# Designing a nanobody against spore coat protein Z

The target is spore coat protein Z from Bacillales.

Target sequence: MLGSRRHDCNDVRPDREGNCEGCACSILRNAERGDMFLLLLKGTAEFLALGPGASPQPTEFKFVRFNRETCCATFTFTEQGPPRTLDFIVDCRCICALSPVSD

Starting nanobody, numbered sequentially rather than by an antibody scheme: EVQLLESGGGEVQPGGSLRLSCAASGFTFRKYFMSWYRQAPGKQREWVSVINVSGVSFYAESVKGRFTISRDNAKNTLYLQMSSLRAEDTAVYYCVRVSDPLLEPFETGFLYWGQGTLVTVKP

Folding the sequences together gives this model.
């Protein structure tokens, strides 16, 4: 479990206003509550999967809100069974790709 | 008003099959994880299965290989196909919507329950 790569996802240039740049940030700025996504984080090769096993299914994230000041996007997700709904907060600049799950 | 109406319960012989249905209304069905729980006489409610928005399903160990959860988003209906039924499967089966407290501010829990349908597997 290595936390040394977090700096890449949180690199904020000191002289930039509206520093939530990038495709994911633009999409989430306009997303509606409850929109579902798979998330590919920077530095990873597969959609994020918060489940057990060698090849867990990608996690389906429900969008809740986006904070334009911090670039933090709040999602919820449901653990595979028994189901339990949990929060997931991520800097939108750390998201490399979003894949809509429905619609 | 959210409604979950289960049907298809009844009596069945050991080794038999039964299909439960749950008609859902009052919410955007396709956007929610849906689940089945059951409660045997004298026991606590027990999780059986869940299906996510993409249709991927997960099962309690006790029912793997015998039960199949599925959904029809066009009909707003959740299903549980039960086969190779055993006496220990006797229970009231509940259709459950997995709620999201951050998205559902007026709900007090993360599970919304139907009224249940009784399945009895004869000894």
């Amino acid at each position: 479990m290595l936390g040394s790569r977090r700096h890449d996802c949180n690199d904020v240039r000191p002289d930039r206003e509206g520093n939530c740049e990038g495709c994911a940030c633009s999409i989430l700025r306009n997303a509606e509550r409850g929109d579902m996504f798979l998330l590919l984080l920077k530095g990873t090769a597969e959609f994020l999967a918060l489940g057990p096993g060698a090849s867990p299914q990608p996690t389906e994230f429900k969008f809740v809100r986006f904070n334009r000041e911090t670039c933090c996007a709040t999602f919820t997700f449901t653990e595979q069974g028994p189901p339990r709904t949990l929060d997931f907060i991520v800097d939108c600049r750390c998201i490399c790709a979003l894949s809509p799950v429905s619609d | 008003e959210v409604q979950l109406l289960e049907s298809g319960g009844g009596e069945v012989q050991p080794g038999g099959s039964l299909r439960l249905s749950c008609a859902a209304s009052g919410f955007t069905f396709r956007k929610y994880f849906m689940s089945w729980y059951r409660q045997a006489p004298g026991k606590q409610r027990e999780w059986v299965s869940v299906i996510n928005v993409s249709g991927v399903s997960f099962y309690a160990e006790s029912v793997k290989g015998r039960f199949t959860i599925s959904r029809d988003n066009a009909k707003n209906t959740l299903y549980l196909q039960m086969s190779s039924l055993r006496a220990e499967d006797t229970a009231v089966y509940y259709c459950v919507r997995v709620s999201d407290p951050l998205l559902e501010p007026f709900e007090t829990g993360f599970l919304y329950w139907g009224q249940g349908t009784l399945v009895t597997v004869k000894p």

All structures and outcomes here are computed, and none has been measured.

## Trial 1

Problem: Binder Pro101, in CDR3, has no lasting contact with the target. What does Pro101→Gly do?

Solution: It scores above the starting design and becomes the parent sequence, the best design so far. Gly101 only grazes target Thr76 and Thr85, and a few contacts elsewhere disappear. The contacts do not explain the gain, though glycine may let the loop relax.

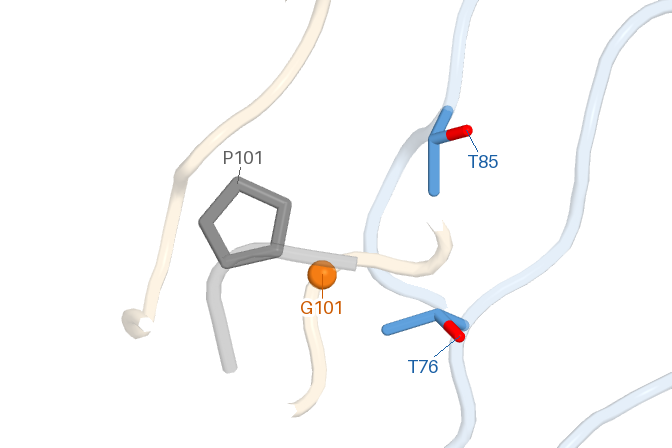
Pro101→Gly near target Thr76 and Thr85, with the old side chain gray, the new one orange and target residues blue. Dashes in these pictures mark polar contacts in a single prediction; the description keeps to bonds found in a majority of the models.

## Trial 2

Problem: Binder Val50, in CDR2, rests against target Gln80 and Pro83. How does Val50→Ile fare?

Solution: It scores about level with the parent sequence and is not kept. Isoleucine touches the same residues, so its extra carbon seems to add little.

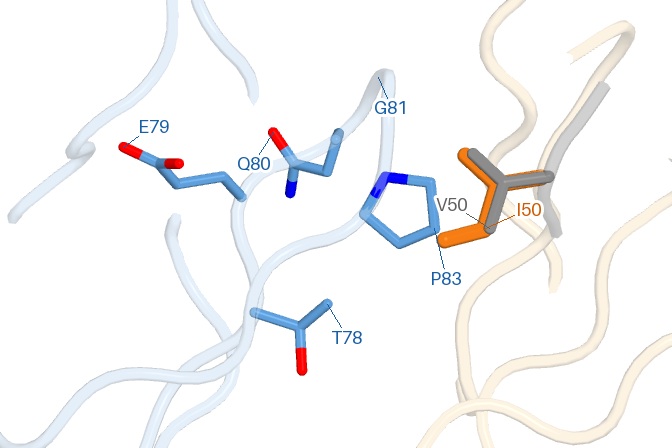
Val50→Ile beside target Gln80 and Pro83.

## Trial 3

Problem: Binder Ser54 hydrogen-bonds to target Glu60, binder Asp100 forms a salt bridge with target Lys62, and binder Leu102 lies against target Lys62 and Val64. What follows from Ser54→Asn, Asp100→Ser and Leu102→Asp?

Solution: The design scores far below the parent sequence and is dropped. It cannot be placed reliably on the target. Losing a charge pair and putting a carboxylate beside nonpolar target Val64 could both hurt, but no swap is isolated.

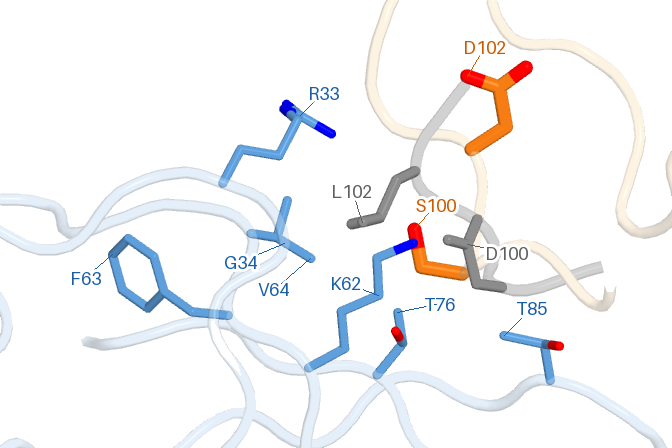
Asp100→Ser and Leu102→Asp near target Lys62 and Val64.

## Trial 4

Problem: Binder Val50 touches target Gln80 and Pro83, while target Glu60 meets binder Asn52 and hydrogen-bonds to binder Ser54. How do Val50→Ile, Asn52→Ser and Ser54→Gly perform together?

Solution: They score above the parent sequence, and all three are carried forward. Ile50 touches target Pro83, Ser52 hydrogen-bonds to target Glu60, and Gly54 keeps a backbone bond to that glutamate. Since Val50→Ile alone changed little, the smaller residues probably help by fitting around the carboxylate.

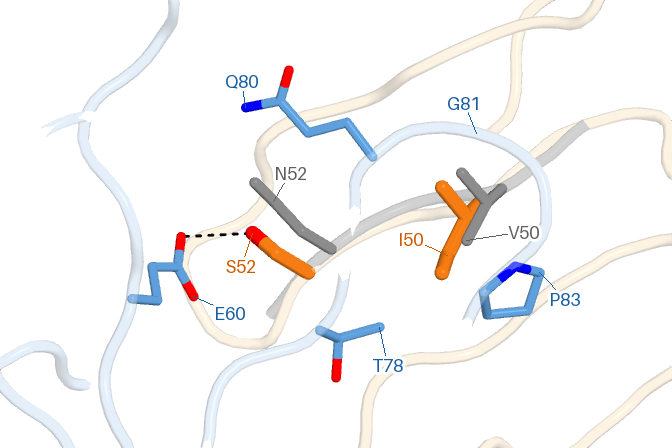
Val50→Ile and Asn52→Ser with target Glu60 and Pro83.

## Trial 5

Problem: Binder Arg30, in CDR1, forms a salt bridge with target Asp103. What is the effect of Arg30→Ser?

Solution: The result roughly ties with the parent sequence, so arginine stays. Serine only brushes target Asp103, but binder Asn73 gains a hydrogen bond to that aspartate, which may compensate.

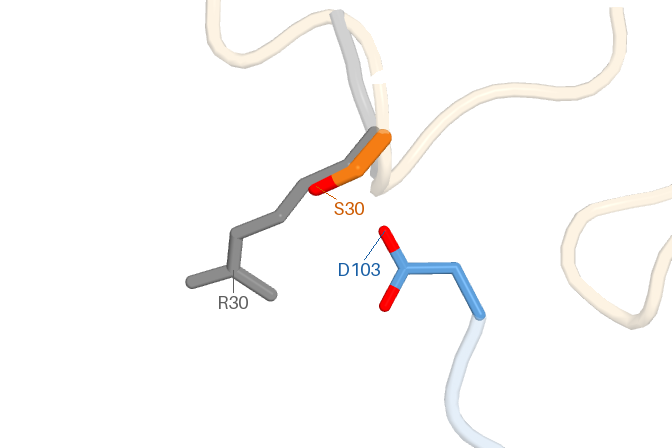
Arg30→Ser beside target Asp103.

## Trial 6

Problem: Binder Phe58, in CDR2, lies against target Gln57 and Gln80. How does Phe58→Asn compare?

Solution: It scores above the parent sequence and is adopted. Asn58 still touches target Gln80 and now hydrogen-bonds to its backbone, while binder Phe33 and Ile50 also close against that glutamine. An amide probably suits this loop's polar backbone better than a ring does.

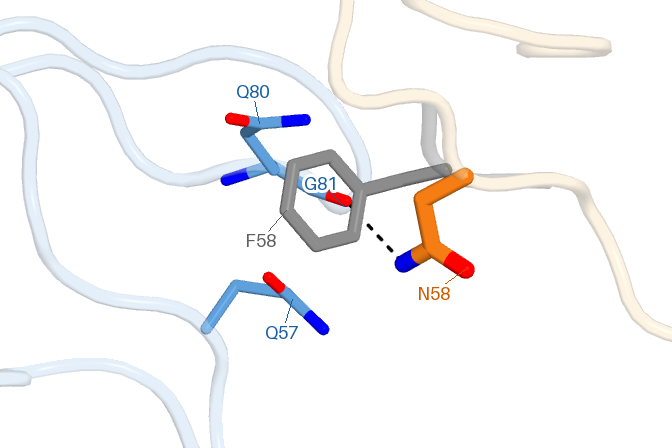
Phe58→Asn near target Gln57 and Gln80.

## Trial 7

Problem: Binder Val98, in CDR3, sits against target Pro83. What happens with Val98→Leu?

Solution: Leucine scores far below the parent sequence and is rejected. It still meets target Pro83, and new contacts appear, including a salt bridge from binder Glu104 to target Arg33. These do not explain the drop; the space may be too tight for leucine.

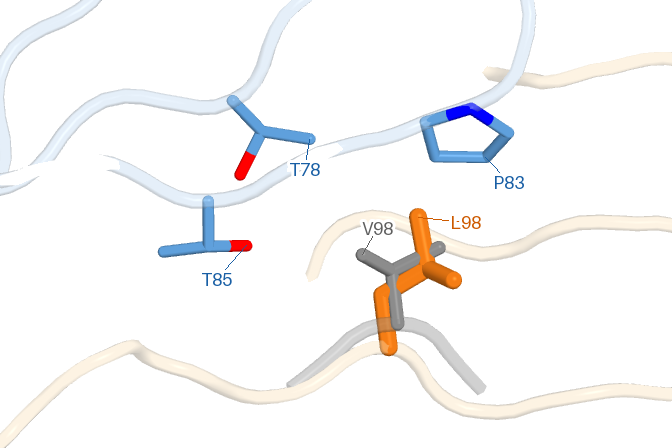
Val98→Leu among target Thr78, Pro83 and Thr85.

## Trial 8

Problem: Binder Arg30 pairs with target Asp103, binder Val53 touches target Met36, and the backbones of binder Val53 and Gly54 hydrogen-bond to target Glu60. What do Arg30→Asn, Val53→Asn and Gly54→Ile do?

Solution: Together they score far below the parent sequence, which stands. Asn30 has no lasting contact, Asn53 still touches target Met36, and Ile54 leans on target Glu60. Both backbone bonds to that glutamate vanish, a plausible cause that cannot be pinned on one swap.

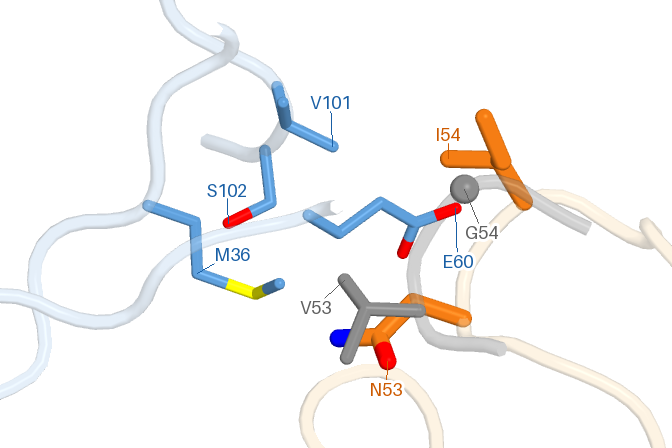
Val53→Asn and Gly54→Ile near target Met36 and Glu60.

## Trial 9

Problem: Binder Ser52 and Asn58 hydrogen-bond to target Glu60 and Gln80 respectively, and binder Val98 touches target Pro83. How do Ser52→Thr, Asn58→Phe and Val98→Ile fare?

Solution: The combination scores below the parent sequence and is set aside. Thr52 and Ile98 keep their partners, while Phe58 regains target Gln57 but lacks the bond to target Gln80. Reversing trial 6 probably contributes.

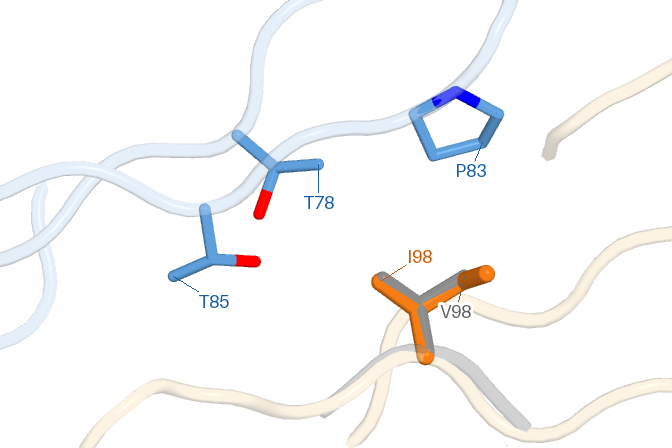
Val98→Ile near target Pro83 and Thr85.

## Trial 10

Problem: Binder Asn58 touches target Gln80 and hydrogen-bonds to its backbone. What does Asn58→Val change?

Solution: Valine scores below the parent sequence, so asparagine remains. The new side chain reaches target Gln80 but cannot hydrogen-bond, which likely accounts for the loss.

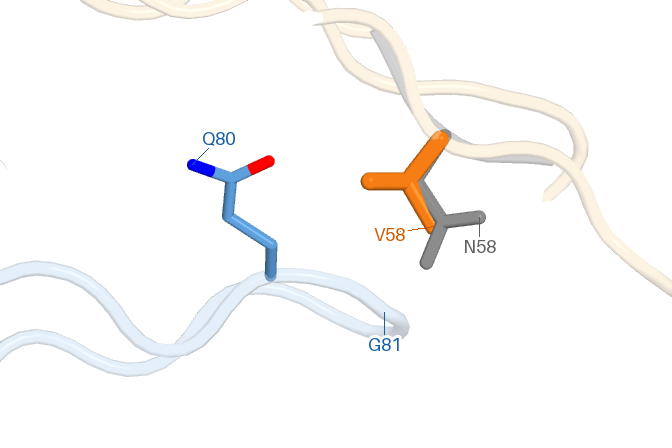
Asn58→Val beside target Gln80 and Gly81.

## Trial 11

Problem: Binder Arg30 pairs with target Asp103, binder Phe33 touches target Thr78 and Gln80, and binder Val56 contacts target Gln57 and Gln80. What comes of Arg30→Ser, Phe33→Tyr and Val56→Ile?

Solution: This design scores below the parent sequence and is discarded. Ser30 hydrogen-bonds to target Asp103 and Ile56 keeps valine's contacts, but Tyr33 loses target Gln80. Arg30→Ser was neutral alone, so suspicion falls on the other two swaps.

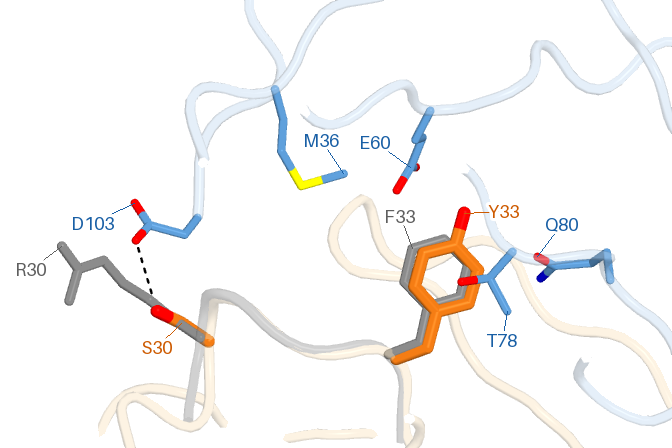
Phe33→Tyr and Arg30→Ser with target Thr78, Gln80 and Asp103.

## Trial 12

Problem: Binder Leu103, in CDR3, just grazes target Arg33. How does Leu103→Tyr perform?

Solution: It scores about even with the parent sequence and is not adopted. Tyrosine settles against target Arg33, but contact with a flexible loop arginine may be worth little.

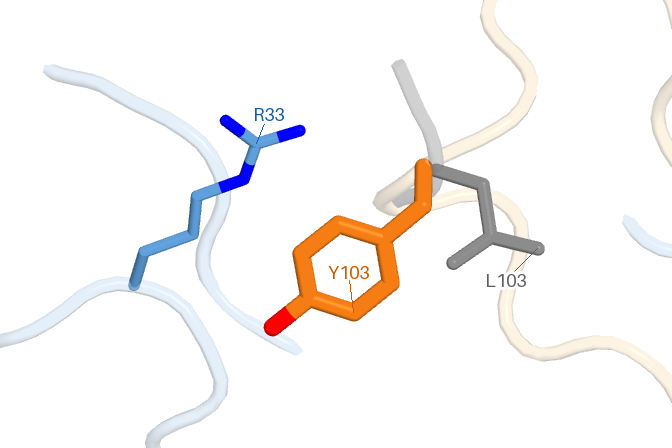
Leu103→Tyr beside target Arg33.

## Trial 13

Problem: Binder Arg30 makes its salt bridge with target Asp103. What follows from Arg30→Tyr?

Solution: The design roughly matches the parent sequence, which is retained. Tyrosine hardly reaches target Asp103, while binder Val53 gains contact with target Val101. As in trial 5, the salt bridge appears dispensable.

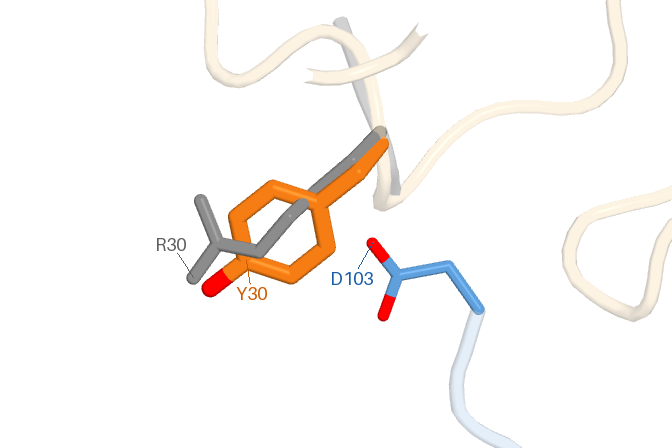
Arg30→Tyr beside target Asp103.

## Trial 14

Problem: Binder Val56 and Asn58 both hydrogen-bond to target Gln80, the valine through its backbone, and binder Gly101 brushes target Thr76 and Thr85. How do Val56→Tyr, Asn58→Asp and Gly101→Leu compare?

Solution: They score far below the parent sequence, and none is kept. Tyr56 touches target Gln57 and Asp58 touches target Gln80, but both hydrogen bonds are gone. Leu101 finds no stable partner, and binder Ser99 loses its backbone bond to target Thr85. Disturbing CDR2 and CDR3 together may explain the size of the drop.

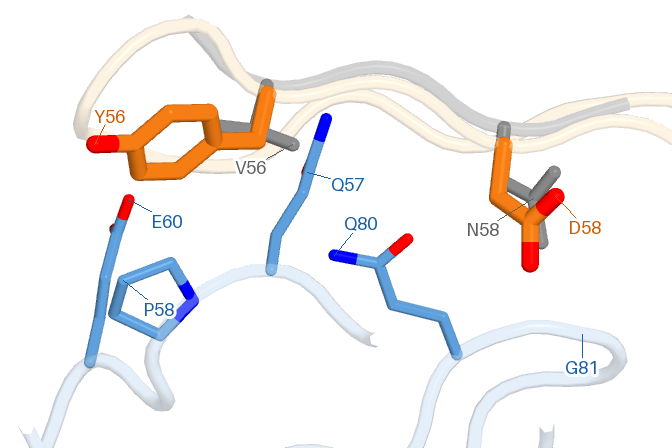
Val56→Tyr and Asn58→Asp near target Gln57 and Gln80.

## Trial 15

Problem: The amide of binder Asn58 bonds to the backbone of target Gln80. What happens with Asn58→Leu?

Solution: The swap scores far below the parent sequence and is dropped. Leucine, similar in size, touches target Gln80 without the hydrogen bond, suggesting that polarity matters here. The contacts do not show why it costs more than valine.

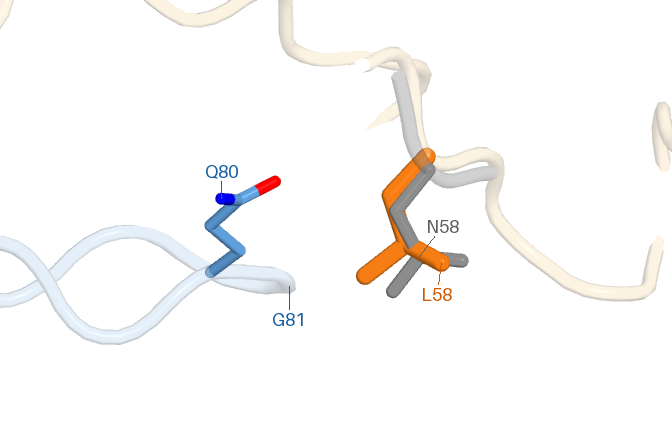
Asn58→Leu beside target Gln80 and Gly81.

## Trial 16

Problem: Binder Val98 rests on target Pro83. What is the effect of Val98→Met?

Solution: Methionine scores far below the parent sequence, so valine stays. Met98 touches target Pro83, but binder Phe33, Tyr37 and Ser99 lose contacts with target Gln80, Pro83 and Thr85 respectively. Like leucine, the longer side chain may crowd the site.

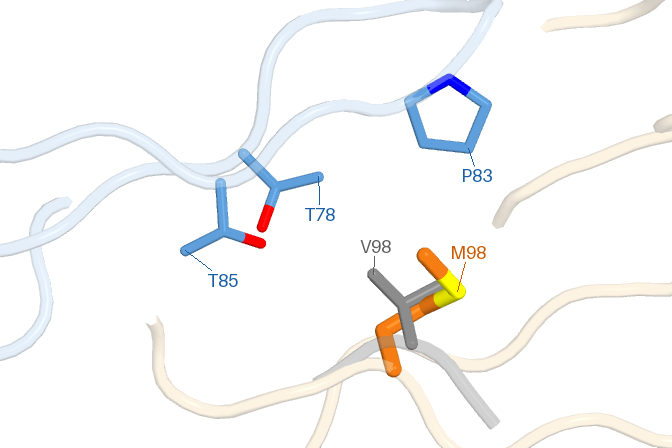
Val98→Met among target Thr78, Pro83 and Thr85.

## Trial 17

Problem: Binder Ser52 hydrogen-bonds to target Glu60. How does Ser52→Lys fare?

Solution: It scores far below the parent sequence and is rejected. Lysine lies against target Glu60 and Gln80 without forming a salt bridge, and target Gln80 loses its contact with binder Phe33 and its bond to binder Asn58. Bulk seems to outweigh the complementary charge.

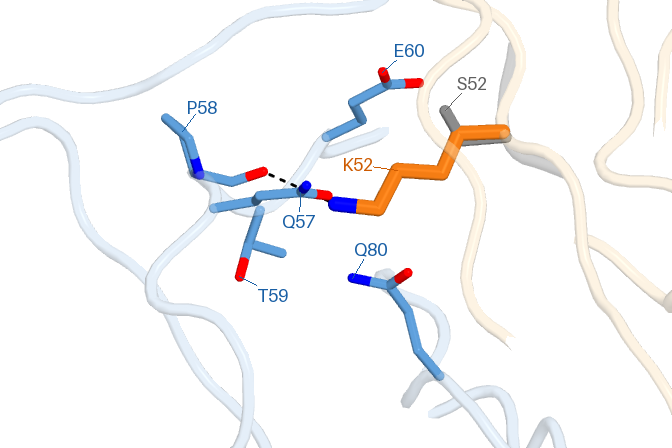
Ser52→Lys near target Glu60 and Gln80.

## Trial 18

Problem: The hydroxyl of binder Ser52 bonds to target Glu60. What does Ser52→Pro do?

Solution: Proline scores about level with the parent sequence, which keeps serine. Pro52 touches target Gln80, and the backbones of binder Gly55 and Val56 gain bonds to target Glu60 and Gln57 respectively. A compact residue apparently fits, with backbone bonds perhaps replacing the hydroxyl's.

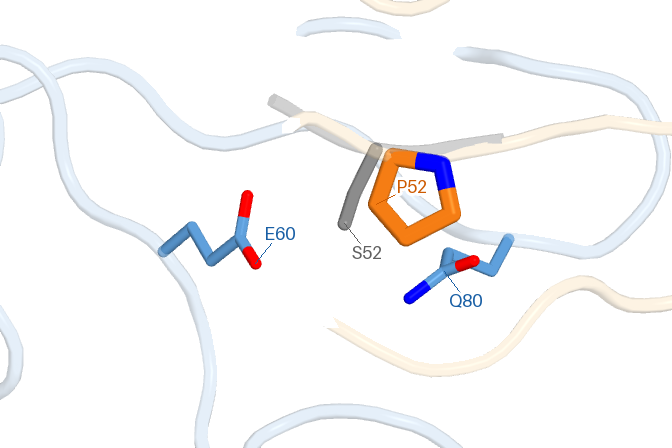
Ser52→Pro near target Glu60 and Gln80.

## Trial 19

Problem: Binder Gly54 and Asn58 hydrogen-bond to target Glu60 and Gln80 respectively, and binder Val98 touches target Pro83. What comes of Gly54→Ser, Asn58→Gly and Val98→Ile?

Solution: The trio scores below the parent sequence and is not kept. Ser54 adds a bond to target Glu60 and Ile98 retains target Pro83, but Gly58 scarcely reaches target Gln80. Binder Leu102 also loses target Lys62 and Val64. The missing amide probably contributes, though no swap is isolated.

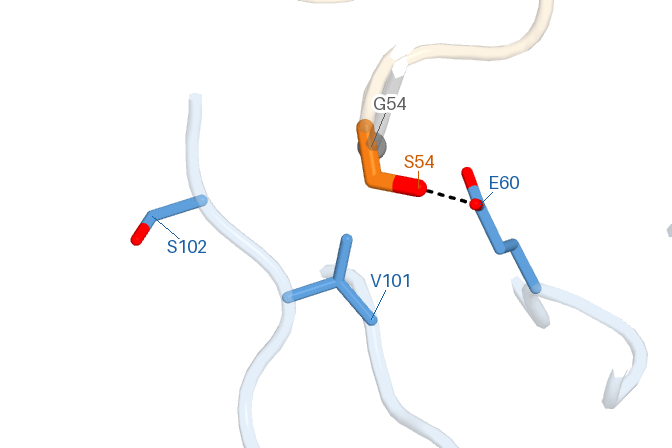
Gly54→Ser near target Glu60, Val101 and Ser102.

## What the target wants

The best design comes from trial 6 and scores far above the start, with a moderately confident predicted interface. It carries Val50→Ile, Asn52→Ser, Ser54→Gly, Phe58→Asn and Pro101→Gly.

Final sequence: EVQLLESGGGEVQPGGSLRLSCAASGFTFRKYFMSWYRQAPGKQREWVSIISVGGVSNYAESVKGRFTISRDNAKNTLYLQMSSLRAEDTAVYYCVRVSDGLLEPFETGFLYWGQGTLVTVKP

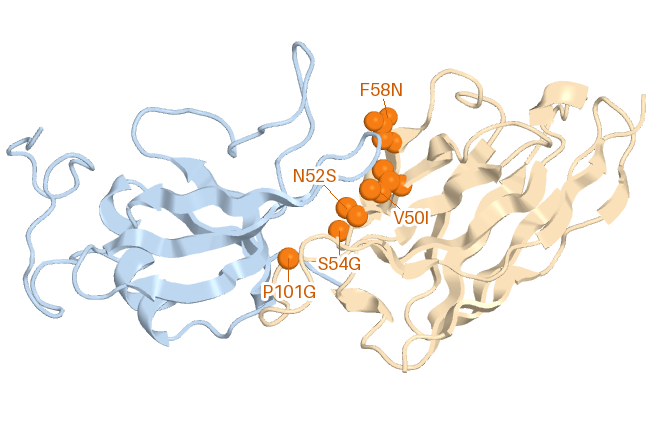
The final complex, with the target pale blue, the binder pale orange and side chains that differ from the start as orange spheres.

The predictions favor a binder that cups target Pro83 with aromatic and nonpolar side chains: binder Tyr37, Trp47, Ile50 and Val98. Valine does best among the residues tried at binder position 98. At binder position 58 they favor asparagine, which can hydrogen-bond to the backbone of target Gln80.

Around target Glu60, they favor compact residues at binder positions 52 and 54, with the CDR2 backbone supplying hydrogen bonds. In CDR3 they favor Gly101, flanked by binder Asp100 against target Lys62 and binder Leu102 against target Val64, although neither neighbor is tested alone. Binder positions 30 and 103 appear tolerant.

The predictions argue against larger side chains at binder position 98, nonpolar ones at 58, a long one at 52, and combinations that break the backbone bonds to target Glu60, Gln80 or Thr85.